Nanobody mutations at an interface with nitrogen regulatory protein P-II

The target was nitrogen regulatory protein P-II from Alphaproteobacteria.

Target sequence: MITTFRRQKIEILVDAPLVRRVAAAAAGVGIVHYTLVPTLGGVGARGAWSDDQVTGAEAKVLFVAVTGEEKAEALATALAPLLDSHGLMLMIGPVEVVRGEKF

Starting nanobody, numbered sequentially along the chain: QVQLQESGGGLVQPGGSLRLSCAASGDVSSINIMGWYRQSPGKQRELVATILSNGLTIHVYSVKGRFTISRENAKNAWYLQMNSLKPEDTGVYYCHALLKDLDQSWGQGTQVTVSS

Here is the predicted structure of the unmutated complex.
Amino acid sequence: MITTFRRQKIEILVDAPLVRRVAAAAAGVGIVHYTLVPTLGGVGARGAWSDDQVTGAEAKVLFVAVTGEEKAEALATALAPLLDSHGLMLMIGPVEVVRGEKF
Amino acid sequence: QVQLQESGGGLVQPGGSLRLSCAASGDVSSINIMGWYRQSPGKQRELVATILSNGLTIHVYSVKGRFTISRENAKNAWYLQMNSLKPEDTGVYYCHALLKDLDQSWGQGTQVTVSS
């Protein structure tokens, strides 16, 4: 039997130029382990995006982290002022993890 | 822009206390998160404690119960009360502001040394 632990998974879809600032907000609430995932493109409420631009300025990156409830709530609070103004998509949901001490 | 200036560092014996202060000036209404970070010799700068504009606080495990971050709105000042200090708390302590637009501002740092 594998023991699992309940945590929160955070996914933030963000314009590539803003990803470092999202990471700084995460660090500011104690979330220092995360993964950045490039996206091929998609369609959102503000239109389509793609990674096929020469500069990559319209590209979006998915910020992924797993953390405890307190830190997840803090990050959501910190980013709330920007959700409408900068088009960030913030998703938070429960997840079961193996080796809970690592999250 | 926001400017930050720390004060209150110094030399203290193990078990002692210090209170660090951070004074903010400029566009202080744009501050979303204030934090204290420290950098020990040979190590990377690490978060110690943070306080959000809504009053929510986070303290890292190593300082929980010993350090307390707080805010004095009337003075645009933030504090880190450090009790039960240990030699491993030695380092340069920085005040940090994360603005609502996710821009950052740092103070110059104040040295804290805990030794017998």

All structures and binding outcomes here are predictions, with no experimental measurement behind them.

The first trial mutated binder Leu52 to Trp and Thr57 to Asp, both in CDR2, and the variant was predicted to bind far worse than the starting design. Leu52 had rested against target Ala74, Thr77 and Ala78, while Thr57 only grazed target Glu70. The variant could not be placed reliably, so crowding of that helix by the indole remained a conjecture.

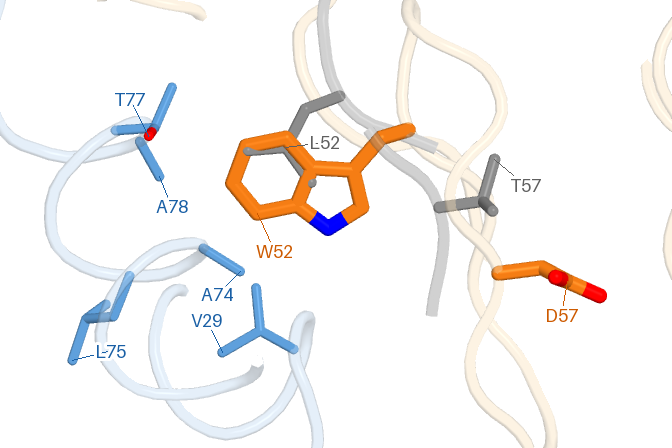
Leu52 to Trp and Thr57 to Asp near target Ala74, Thr77 and Ala78, with old side chains gray, new ones orange and target residues blue. These views use one predicted model apiece and draw its polar contacts as dashes; a bond that most other predictions lack is treated as absent in the text.

The second trial combined Asn32 to Met in CDR1 with Asp101 to Tyr and Gln104 to Ile in CDR3, and was far inferior by the score. Asn32 had hydrogen-bonded to the backbone of target Ala78, the Asp101 backbone had bonded to target Arg21, and Gln104 had touched target Ala24. No dependable binding mode emerged to show which change mattered.

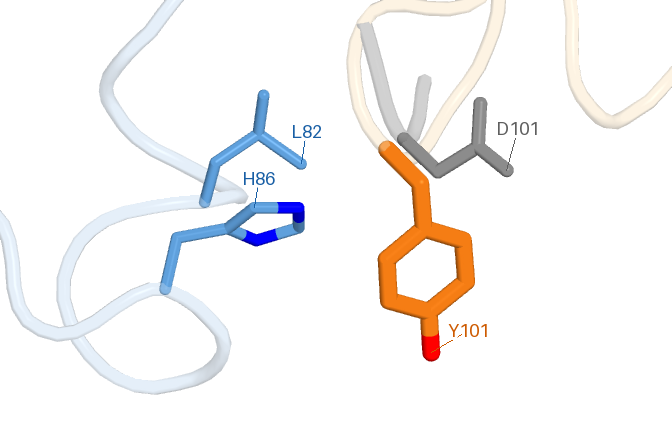
Asp101 to Tyr beside target Leu82 and His86.

In the third trial, Leu56 to Met in CDR2 and Lys100 to Phe in CDR3 gave a design predicted to bind better, which became the parent. Met56 kept the contact with target Ala74 and also reached Glu73. Phe100 settled against target Pro81, which lysine had only brushed, and the Asp101 backbone gained a hydrogen bond to target His86. Aromatic rings pair well with proline, although neither mutation was tested alone.

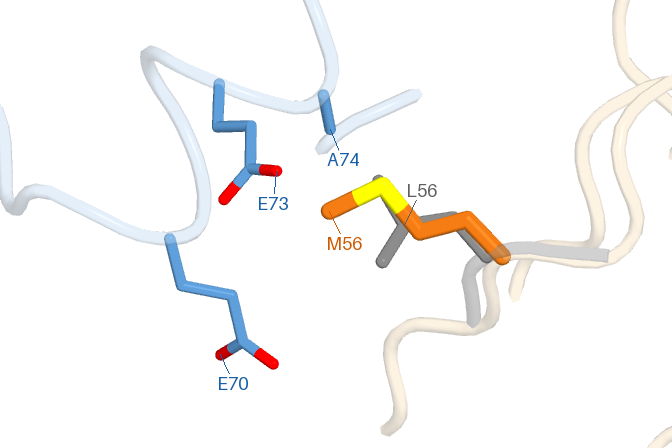
Leu56 to Met beside target Glu70, Glu73 and Ala74.

The fourth trial changed Asn32 to Leu, Ile33 to Tyr and Leu102 to Glu, and the product was predicted to bind more weakly. Tyr33 added hydrogen bonds to the target backbone at Ala24 and Ala25. However, Leu32 lay against target Pro81 and Leu82 without the bond to Ala78, and Glu102 gave up leucine's packing against target Arg21 and Leu82. Such losses may have outweighed the new bonds.

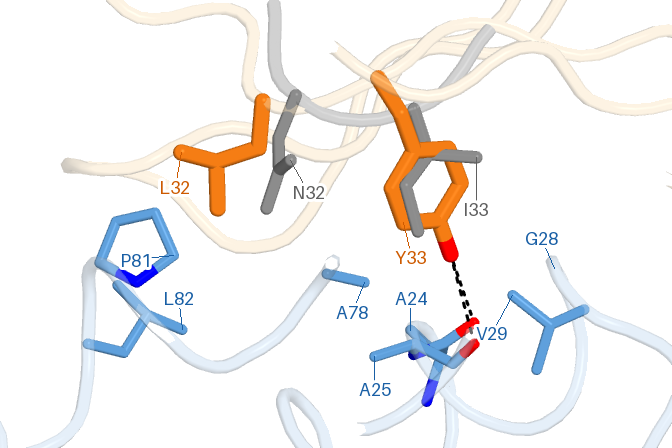
Ile33 to Tyr and Asn32 to Leu among target Ala24, Ala25, Ala78 and Pro81.

Asn32 to Arg, Leu52 to Met and Ile58 to Val made up the fifth trial, which proved far inferior by the score. In the parent, these residues covered a helical stretch of the target comprising Lys71, Ala74, Thr77 and Ala78, with Ile58 also meeting target Val29. Their shapes may have mattered on this alanine-rich surface, but the variant's placement was too uncertain to tell.

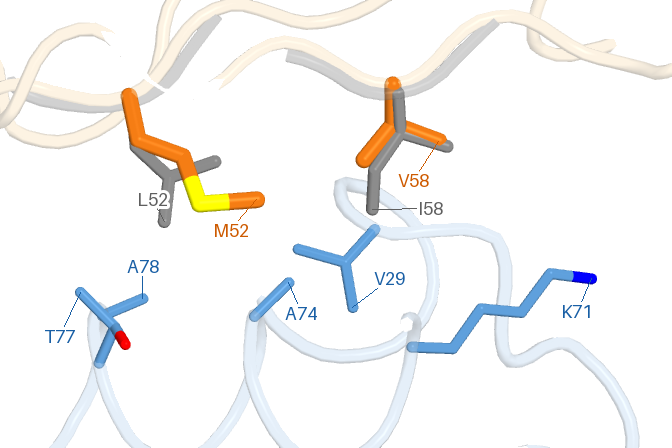
Leu52 to Met and Ile58 to Val, overlaid on the parent's pose, near target Val29, Ala74 and Thr77.

The sixth trial altered CDR3 with Leu98 to Tyr, Phe100 to Asp and Asp101 to Glu. This variant was predicted to bind far more weakly, and its orientation was unresolved. Leu98 had contacted target Ala25, and Phe100 had covered target Pro81, a nonpolar ring that would presumably suit a carboxylate poorly.

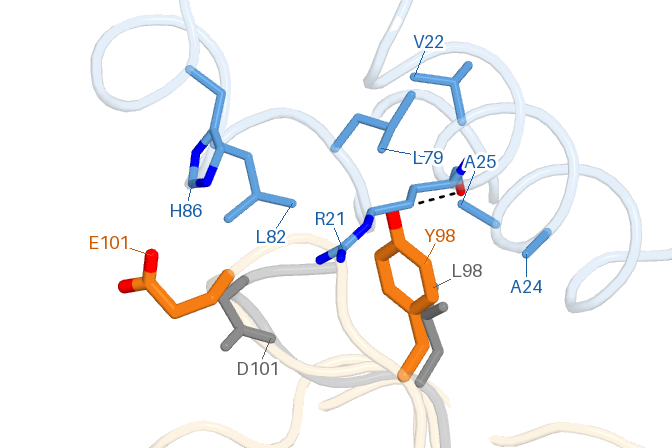
Leu98 to Tyr and Asp101 to Glu near target Arg21, Ala25 and His86.

With Asn32 to Ile and Ile33 to Ser, the seventh trial's design was predicted to bind worse. Both original CDR1 residues had leaned on target Ala78. Ile32 could not form the side-chain hydrogen bond and only skimmed the surface, while Ser33 made no lasting contact. A new salt bridge from binder Lys64 to target Glu70 apparently did not compensate.

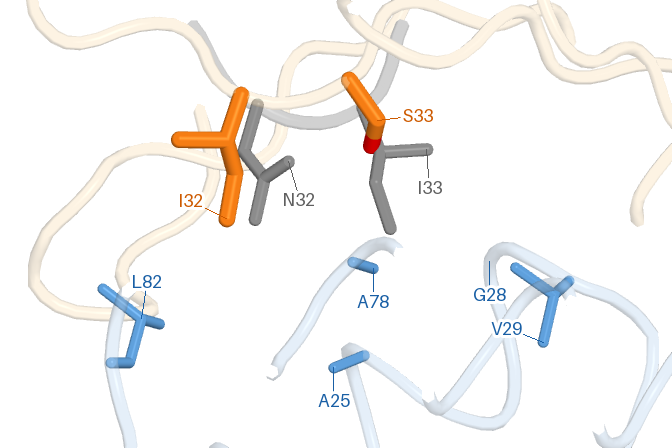
Asn32 to Ile and Ile33 to Ser near target Ala25, Ala78 and Leu82.

The eighth trial introduced Thr50 to Glu, Leu52 to Asn and Ile58 to Trp in CDR2, and was far inferior by the score. Thr50 had hydrogen-bonded to the backbone of target Gly28, and the other two had flanked target Ala74. No trustworthy complex was obtained, but added charge, polarity and bulk plausibly disrupted a close, largely nonpolar fit.

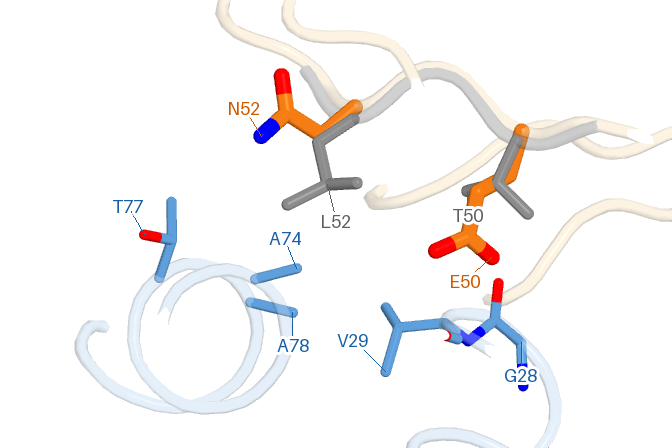
Leu52 to Asn and Thr50 to Glu, overlaid on the parent's pose, near target Gly28, Ala74 and Ala78.

In the ninth trial, Phe100 to Ser, Asp101 to Glu and Asp103 to Glu yielded a variant predicted to bind more weakly. Ser100 lost hold of target Pro81, although Glu101 hydrogen-bonded to target His86. Glu103 did not retain aspartate's salt bridge to target Arg21, so conserving the charge did not conserve the interaction here.

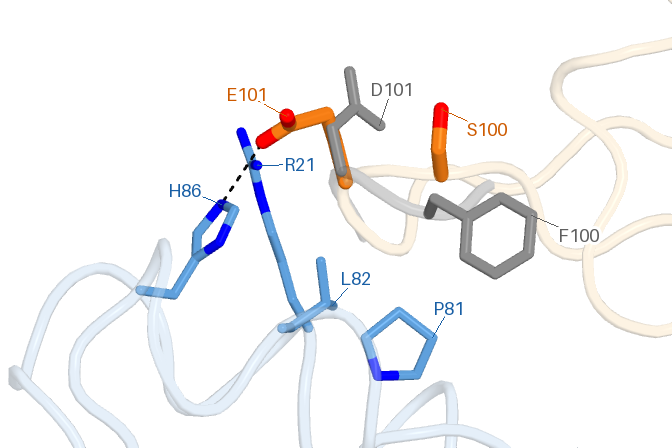
Asp101 to Glu and Phe100 to Ser near target Arg21, Pro81 and His86.

The tenth trial tested Asn32 to Lys, Thr50 to Lys and Asn54 to Asp, a combination predicted to bind far worse. Asn54 had scarcely reached target Thr77, whereas Asn32 and Thr50 both bonded to the target backbone. Long, charged lysines were probably poor substitutes at such short range, though no reliable structure confirmed this.

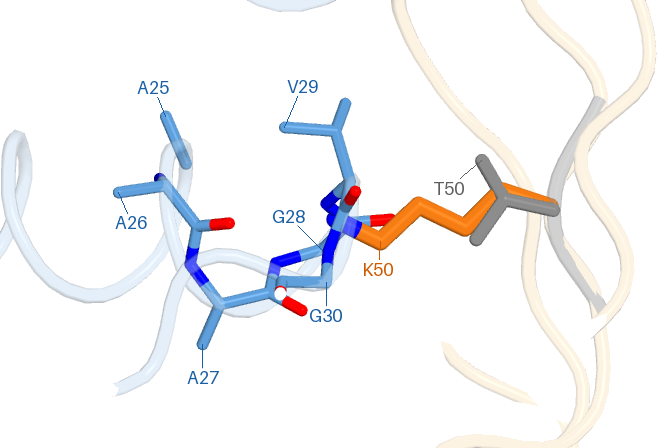
Thr50 to Lys, overlaid on the parent's pose, beside target Gly28, Val29 and Gly30.

The eleventh trial made one mutation, Leu102 to Phe in CDR3. The design was predicted to bind more tightly and became the parent. Leucine had touched target Arg21 and Leu82, and the ring extended this to Leu79 and His86. The broader packing seemingly outweighed losses nearby, including the Asp101 bond to target His86 and the Asp103 salt bridge to target Arg21.

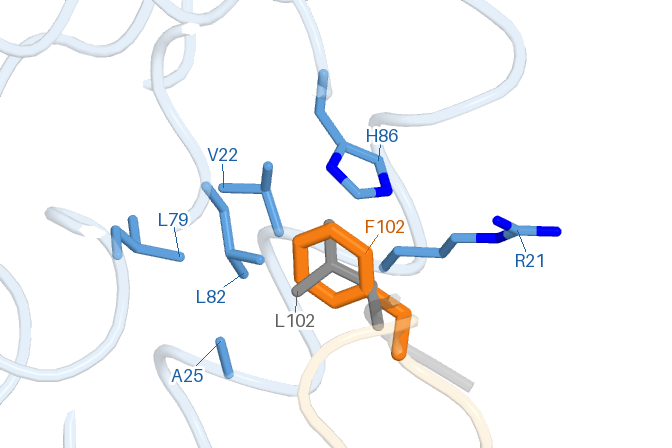
Leu102 to Phe among target Arg21, Leu79, Leu82 and His86.

Leu98 to Val and Phe102 to Trp, in the twelfth trial, left the design inferior by the score. Trp102 kept phenylalanine's partners, added target Val22 and Leu88, and hydrogen-bonded to His86. The shorter Val98, however, lost target Ala24 and Ala25. That gap may have cost more than the indole gained, but the two effects were not separated.

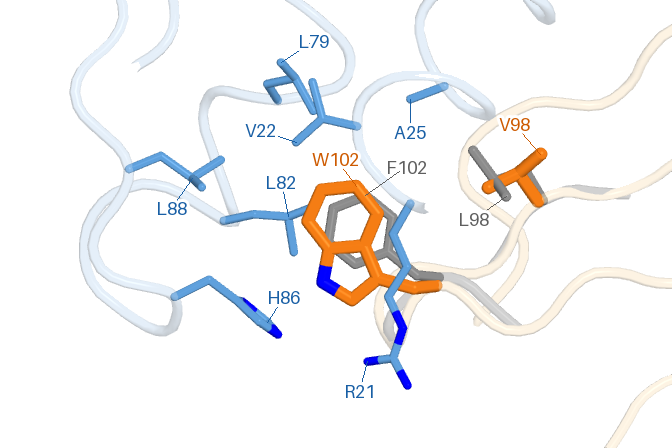
Phe102 to Trp and Leu98 to Val near target Val22, Ala25, His86 and Leu88.

The thirteenth trial combined Ile58 to Leu, Leu98 to Trp and Asp101 to Ser. It was superior by the score, and all three mutations were carried forward. Where Leu98 had met target Ala24 and Ala25, Trp98 also reached Arg21, Leu79 and Leu82 and hydrogen-bonded to the Arg21 backbone. Leu58 lay against target Val29 and Glu70, Ser101 hardly engaged, and the Asp103 salt bridge returned. An indole spanning two helical segments was a plausible, though unisolated, source of the gain.

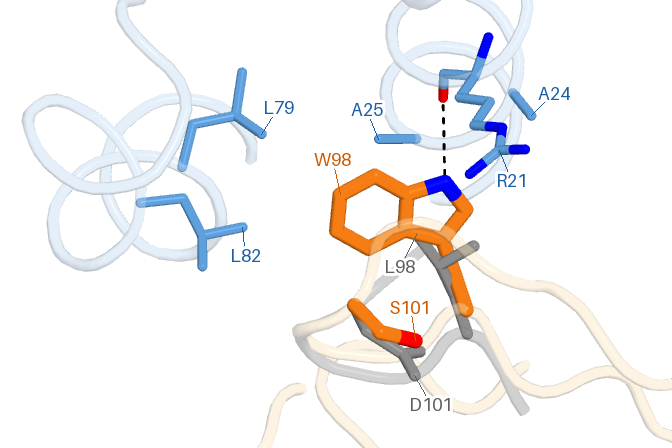
Leu98 to Trp and Asp101 to Ser near target Arg21, Ala25, Leu79 and Leu82.

The fourteenth trial, Asp103 to Gly and Gln104 to Leu, was about level with the parent by the score. Glycine removed the salt bridge to target Arg21, and Leu104 stayed as peripheral as glutamine. Asn32 lost its hydrogen bond, but new contacts, including a bond from binder Tyr37 to the backbone of target Ala27, may have offset the losses.

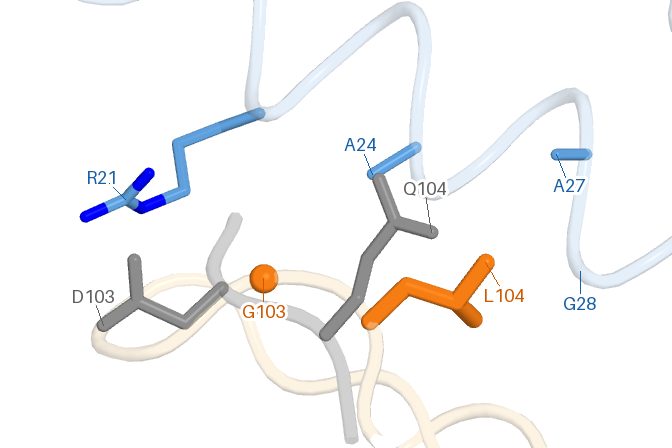
Gln104 to Leu and Asp103 to Gly near target Arg21, Ala24 and Ala27, with the parent overlaid on the new pose.

In the fifteenth trial, Phe100 to Tyr left predicted binding essentially unchanged, and the parent was kept. Phenylalanine had covered target Pro81 and Leu82, while tyrosine retained Leu82 and binder Phe102 picked up target Val22. The hydroxyl found no evident partner, suggesting that the ring was the useful part.

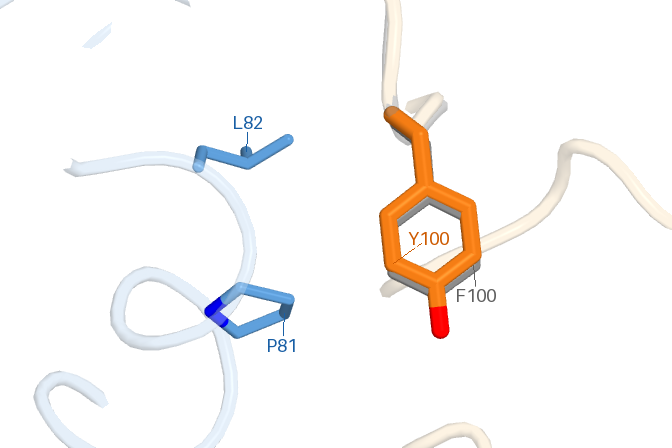
Phe100 to Tyr beside target Pro81 and Leu82.

The sixteenth trial joined Met34 to Leu in CDR1 with Asp103 to Gly and Gln104 to Leu. The variant was predicted to bind about as well as the parent and was not adopted. Neither residue at position 34 steadily touched the target. Again the salt bridge to target Arg21 disappeared while binder Tyr37 engaged target Ala27, apparently an even exchange.

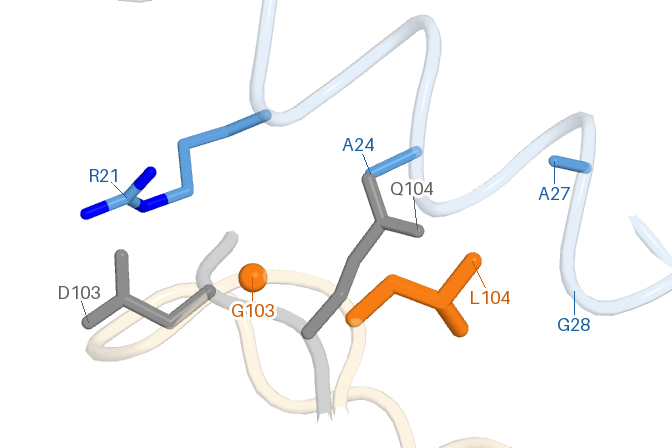
Gln104 to Leu and Asp103 to Gly near target Arg21, Ala27 and Gly28, with the parent superimposed on the new pose.

The best design came from the thirteenth trial and was predicted to bind far better than the start, with a confidently modelled interface. It carried Leu56 to Met, Ile58 to Leu, Leu98 to Trp, Lys100 to Phe, Asp101 to Ser and Leu102 to Phe.

Final sequence: QVQLQESGGGLVQPGGSLRLSCAASGDVSSINIMGWYRQSPGKQRELVATILSNGMTLHVYSVKGRFTISRENAKNAWYLQMNSLKPEDTGVYYCHAWLFSFDQSWGQGTQVTVSS

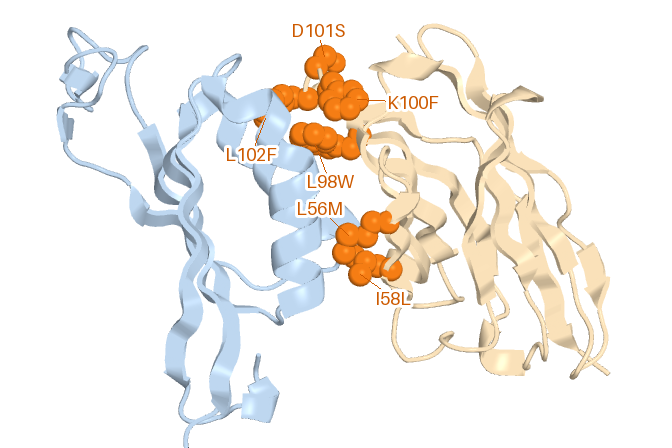
The final complex, with the target pale blue, the binder pale orange and the mutated side chains as orange spheres.

Against this target, the predictions favored an aromatic CDR3: Trp98 spanning target Arg21, Ala25 and Leu79, Phe or Tyr at 100 beside target Leu82, and Phe102 against target Leu82 and His86. Only the gain from Phe102 was isolated. They also favored keeping the short, polar Asn32 and Thr50 for bonds to the target backbone, and moderately sized nonpolar residues at binder positions 33, 52, 56 and 58 over the surface around target Val29, Ala74 and Ala78. Binder positions 34, 103 and 104 tolerated some change. The changes to avoid, each seen only in combination, were replacing Asn32 or Leu52, placing charge at 50 or 102, shortening the side chain at 98, and exchanging the ring at 100 for a small polar group.